Target, Lj965 prophage protein from Leuconostoc: MSNQQLFTQLKQLAKLVEGNSVTVPAFSKESRTLLKDKATRNSKFDLIINKKGHRNKDIFSLVIMSSNYPDKIMMRLDYSGSSHKGVETPHVHIFDEQHDFGSKAISLQNLSSIMINQYMDALTWFLKENSVDMSGVQIQETIV

Starting binder, a nanobody (VHH): EVQLVESGGGLVQAGGSLRLSCVASGIDLDDYGMAWYRQPPGNERDWVATIIFGVTDYADSVKGRFTVSRDNAKNTLYLQMNSLEPEDTATYYCWDYWHKIWGQGTLVTVSS

Here is the predicted structure of the unmutated complex.
């Protein structure tokens, strides 16, 4: 199986949120949510939500990782922060072969059929794009 | 210029410990993603551990024995390897997800 085929398979796997809750962390914090393959529950994914700054620039970033993907990282969304290769935030890095394993930045609005006005829109897009089943799942924002 | 330089490899008896270092220059190792990979003799490069922001994850074969960490003041990524087994014999590489660069590798040999 090629890396491109494996990436596509992992991205399209329906995923359940362990604990039925996704916590958006307070500023300067991060959170980790475990996702499991809905069908077998053998494949493990991690959703990382970060509000820690890199050089105080990145205030909201999302990463999905897979234990079964050789590069580990499958997708990264930067809602805010510096442009990357001329593409302003919000933008997405896709870690498949077609996107040179995350080297290309793609404007989120070019990928989303809905208007992205706030980070919650970006989070919703990211979860749906990675086949996360949100039935019965709460997104809890940490207010500070 | 961005460079990653691994060190700390060597010969160690089974059950022993080693600490690998990966010193970065030309970049900050703050909260960006870094990883350790290893290449056993005659085999492909395998994922060992990842640190992204403050979150760590490990391959099942090393979980509980290996710990990845970093020291931002020294711009250095570490891999603490305990309870080493002969199957841990490999060249160990650090990887920077942001800049897509590898270090040169450091050889770890675990004798029985």

The site spans strands bearing the target's E30, R32, D46, I48, V63, M65 and R76, together with nearby loops. The binder's CDR2 lies across the strands, CDR1 reaches the target's H54 and R55, and CDR3 meets its D71, H84 and F101. Numbering is sequential along each chain, without an antibody scheme, and all mutations are in the binder. Every structure and outcome described here comes from computation rather than measurement.

Once I52V+G54S is introduced into CDR2, the nanobody is predicted to become a tighter binder. Like isoleucine, the smaller valine nestles against the target's hydrophobic I48, V63, M65 and I73, and serine keeps glycine's backbone hydrogen bond to target E30. The binder's K100 also gains a salt bridge with target D71. Neither mutation can be credited alone, and both are carried forward in the best design so far.

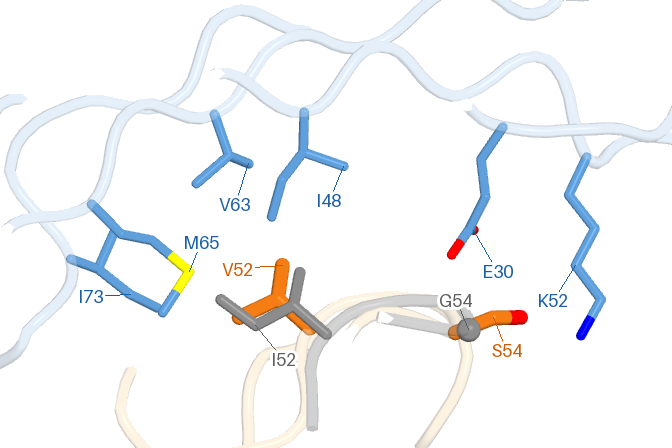
I52V+G54S near target E30, I48, V63, M65 and I73, with old side chains in gray, new ones in orange and target residues in blue. In every panel, a dashed line is a polar contact in that particular model; only those that persist from model to model count as bonds in the text.

F53D seems to diminish predicted affinity sharply. The CDR2 phenylalanine rests against the target's I48, N50, S61, V63 and R76, whereas the aspartate variant cannot be placed reliably on the target. A short, charged side chain is probably a poor substitute for a ring on this partly hydrophobic surface. F53 stays.

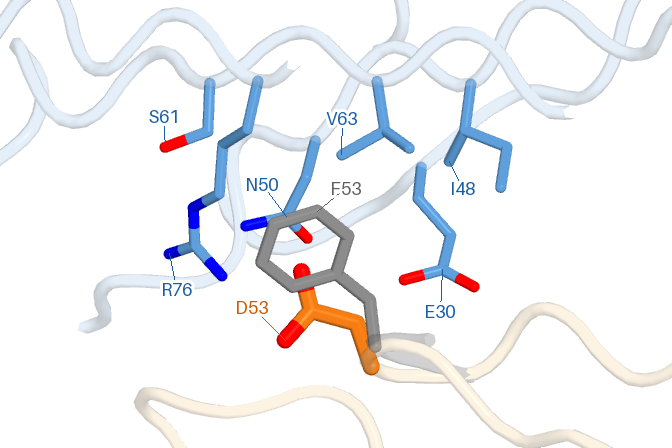
F53D laid onto the earlier design's pose, with target I48, N50, S61, V63 and R76.

Here D57Y raises predicted binding by a wide margin. The CDR2 aspartate sits near target D46, where like charges should repel. Tyrosine instead hydrogen bonds to D46 and lies against it and the target's M65, S66, S67 and K72. The binder's V55 also reaches target M65, although the K100 salt bridge disappears. Relief of repulsion and a broader contact surface may both contribute, and D57Y joins the best design so far.

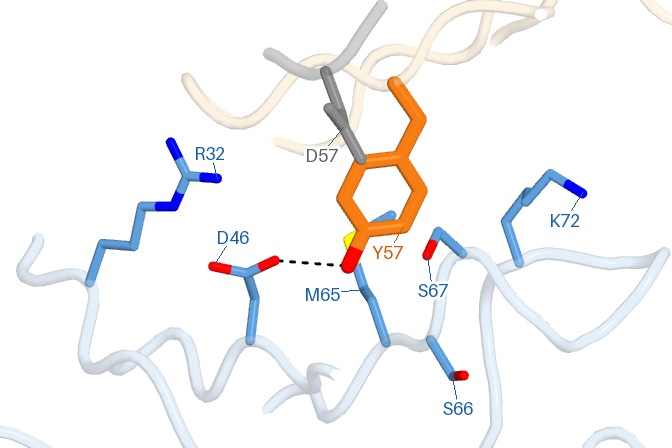
D57Y beside target D46, M65, S66, S67 and K72.

Under Y57T, the computed affinity moves steeply downward. Threonine only grazes the target's R32, D46 and M65 and lacks tyrosine's hydrogen bond. The binder's T50 and V55 also lose touch with target K72 and M65, respectively. Threonine is uncharged too, so the result suggests that tyrosine does more than remove a repulsion. Y57 is retained.

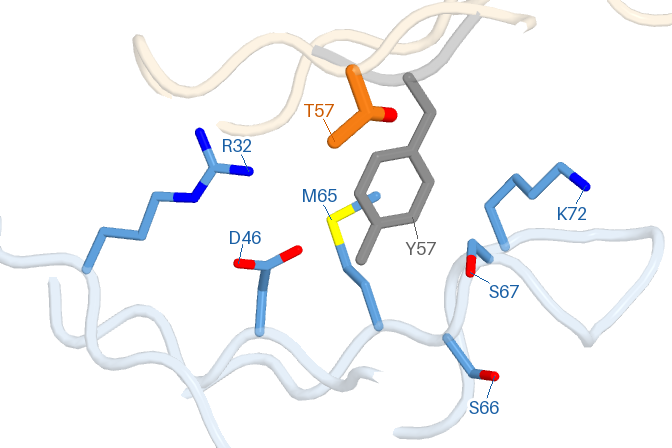
Y57T with target R32, D46, M65, S67 and K72.

The predicted verdict on D31R, in CDR1, is that it is inconsequential. Both residues hydrogen bond to target R76 through their backbone, which may be why the side chain matters little. Arginine brings a like charge near R76, while the binder's K100 regains its salt bridge with target D71. The mutation is not adopted.

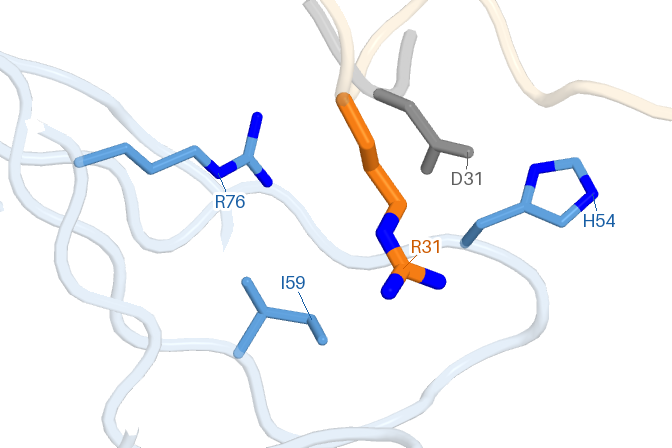
D31R near target H54, I59 and R76.

As far as binding the target goes, D30E is predicted to be neutral. Aspartate and glutamate at this CDR1 position both lean on target H54. The extra methylene preserves the charge and finds no new partner, and D30 stays.

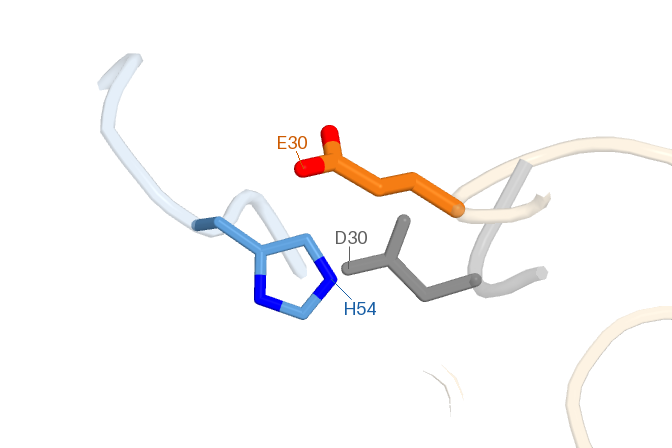
D30E next to target H54.

Once Y57L is introduced, the nanobody becomes a much weaker binder in the model. Leucine touches target M65 but gives up the hydrogen bond to D46 and the contacts with S66, S67 and K72. The binder's T50 and V55 lose the same contacts as with threonine, and a new hydrogen bond from its W98 to target H84 does not compensate. Hydrophobicity alone appears insufficient, so Y57 remains.

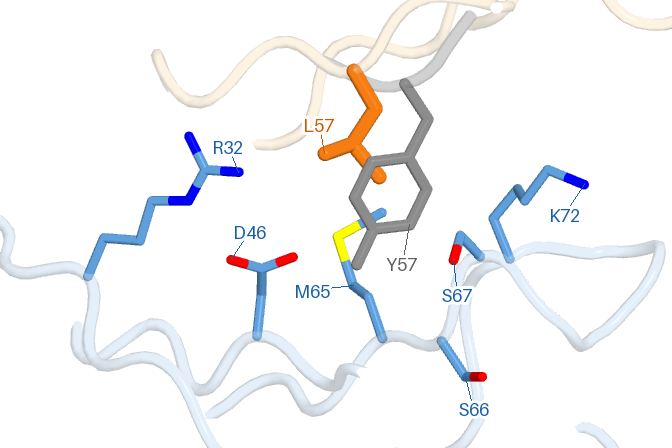
Y57L among target D46, M65, S66, S67 and K72.

Y32R+S54D seems to diminish computed affinity greatly. In CDR1, tyrosine rests on target R76, which the incoming arginine, a like charge, scarcely reaches. In CDR2, aspartate keeps the backbone hydrogen bond to target E30 but loses serine's additional one. It also sets a negative charge beside E30, although it forms a salt bridge with target K52. Either mutation could account for the loss, and neither is kept.

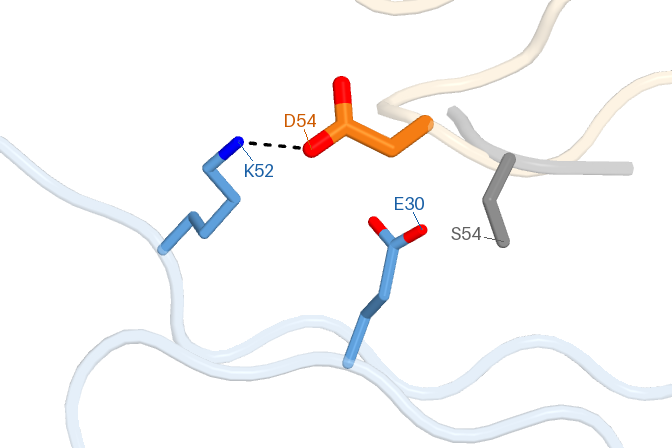
S54D with target E30 and K52.

Here Y57H+K100V lowers predicted binding heavily. The pair replaces the tyrosine bonded to target D46 and the CDR3 lysine that lies along target F101 and hydrogen bonds to its backbone. Histidine has a shorter reach than tyrosine, and the valine side chain cannot hydrogen bond. With no dependable pose for the variant, however, the cause cannot be assigned. Both mutations are dropped.

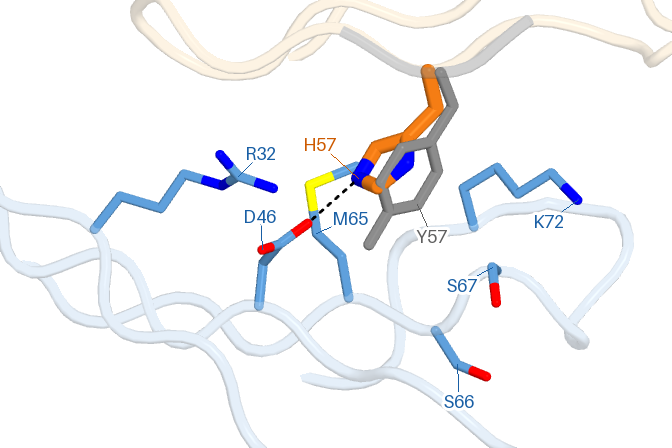
Y57H shown with target D46, M65, S66, S67 and K72.

Under Y97K, the modelled affinity moves far downward. The CDR3 tyrosine covers target D71 and I73 and hydrogen bonds to the D71 backbone. Lysine preserves the D71 interactions but misses I73. In CDR2, V52 loses contact with target I48, and Y57 with target D46 and S66, despite a new salt bridge between binder K100 and target D100. The ring may help seat the neighboring loop, and Y97 stays.

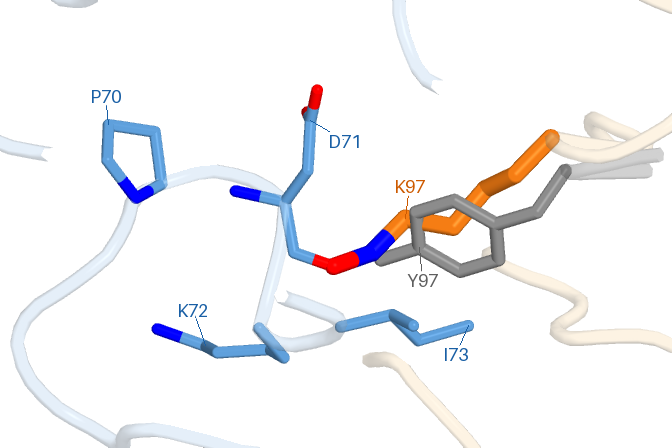
Y97K beside target P70, D71, K72 and I73.

For T50Q+W98L, the computed verdict is strongly detrimental. Beforehand, T50 in CDR2 touches target K72, and W98 in CDR3 lies against target H84 and H93. The variant yields no trustworthy pose. Leucine may be too small to cover the histidines, or glutamine too long for its space, but the effects cannot be separated. Neither is carried forward.

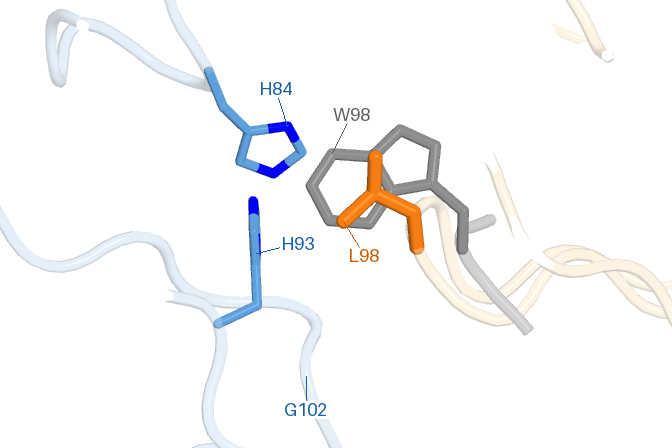
W98L with target H84, H93 and G102.

As far as binding the target goes, F53Y is predicted to be beneficial. The ring keeps its contacts with target I48, N50 and V63, and tyrosine adds a hydrogen bond to target R76, although binder D28 slips away from target H54. The hydroxyl plausibly serves the polar edge of this patch without sacrificing the hydrophobic contact that aspartate could not offer. F53Y enters the best design so far.

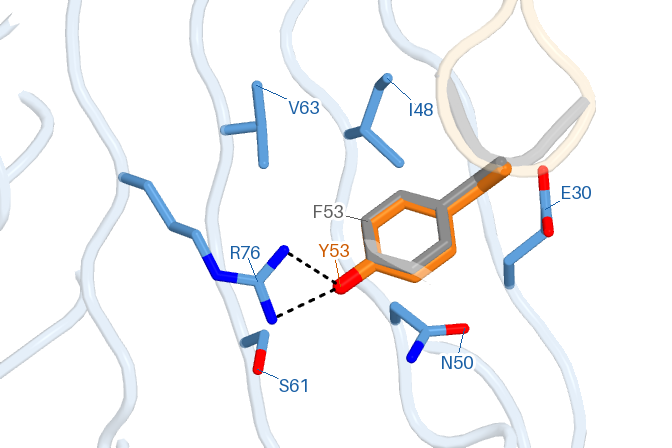
F53Y among target I48, N50, S61, V63 and R76.

Once S54H+Y57Q is introduced, the nanobody is expected to become a far weaker binder. Histidine keeps serine's hydrogen bonds to target E30 and adds contact with it. Glutamine still hydrogen bonds to target D46 and touches M65 and S67, but loses S66, K72 and tyrosine's hydrogen bond to the M65 backbone. The other replacements at position 57 make Y57Q the likelier cause, though it is not isolated here. Both are discarded.

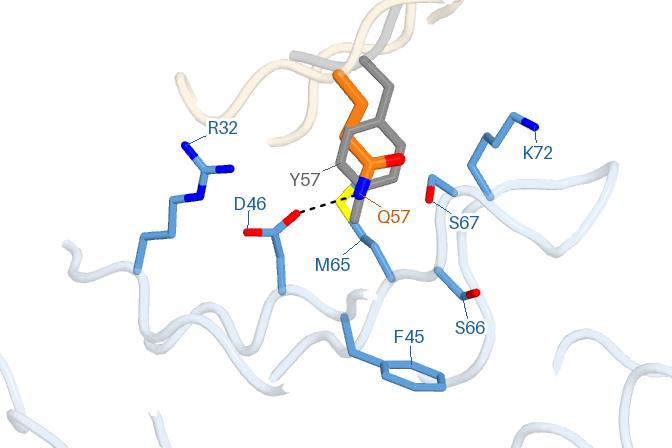
Y57Q with target D46, M65, S66, S67 and K72.

D31I seems to leave predicted affinity intact. In the best design so far, D31 only brushes target K52 and R76, while isoleucine makes a backbone hydrogen bond to R76. Nearby, binder D28 shifts toward target H54 at the expense of close contact with R55, and binder Y32 leaves target R76. As with D31R, the position appears tolerant, and D31 is kept.

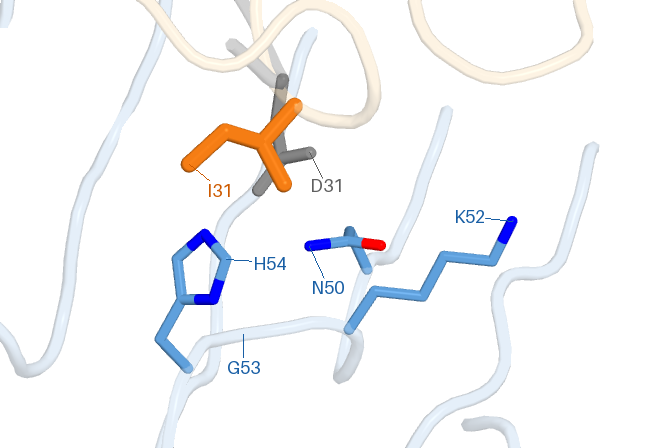
D31I near target N50, K52, G53 and H54.

Here D30N+Y97R lowers computed binding substantially. D30 only skims target R55, and asparagine finds no lasting partner. Arginine at position 97 forms a salt bridge with target D71 and reaches F95 and F101, but gives up I73 and the hydrogen bond to the D71 backbone. Binder V52 again loses target I48, and Y53 loses its hydrogen bond to target R76. The resemblance to Y97K points to the missing ring, although D30N may contribute. Neither mutation is retained.

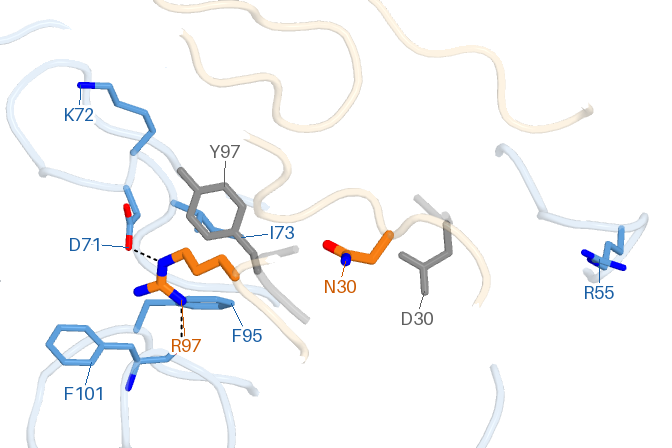
Y97R and D30N with target R55, D71, I73, F95 and F101.

The best design overall carries I52V+F53Y+G54S+D57Y, all in CDR2. It is predicted to bind far better than the starting nanobody, and its interface is modelled with confidence.

Final sequence: EVQLVESGGGLVQAGGSLRLSCVASGIDLDDYGMAWYRQPPGNERDWVATIVYSVTYYADSVKGRFTVSRDNAKNTLYLQMNSLEPEDTATYYCWDYWHKIWGQGTLVTVSS

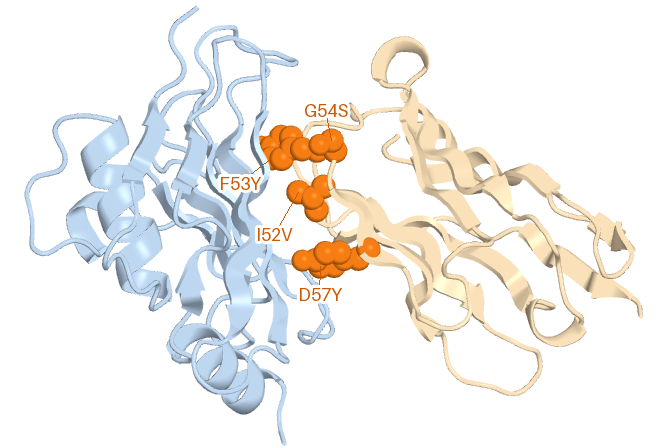
The whole final complex, with the target in pale blue, the binder in pale orange and side chains that differ from the start as orange spheres.

Against this target, the predictions favor an interface carried by tyrosines at binder positions 53, 57 and 97, each combining broad contact with hydrogen bonding. Y57 spans the target's M65, S66, S67 and K72 while bonding to D46. Y53 covers target I48 and V63 while bonding to R76, and Y97 lies over target D71 and I73. The favored design also has a compact hydrophobic valine at position 52 and a small, polar serine at 54 facing target E30, although these were introduced only together. The binder's Y32, T50, W98 and K100 are reasonable to preserve, with the caveat that each was replaced only alongside another mutation. Positions 30 and 31 accept the single substitutions tried without predicted gain.

The predictions disfavor aspartate at 53 or 57, threonine or leucine at 57, and lysine at 97. With less certainty, they also disfavor histidine or glutamine at 57, arginine at 32 or 97, and an acid at 54 beside target E30. In these models, a new salt bridge does not make up for a lost aromatic ring.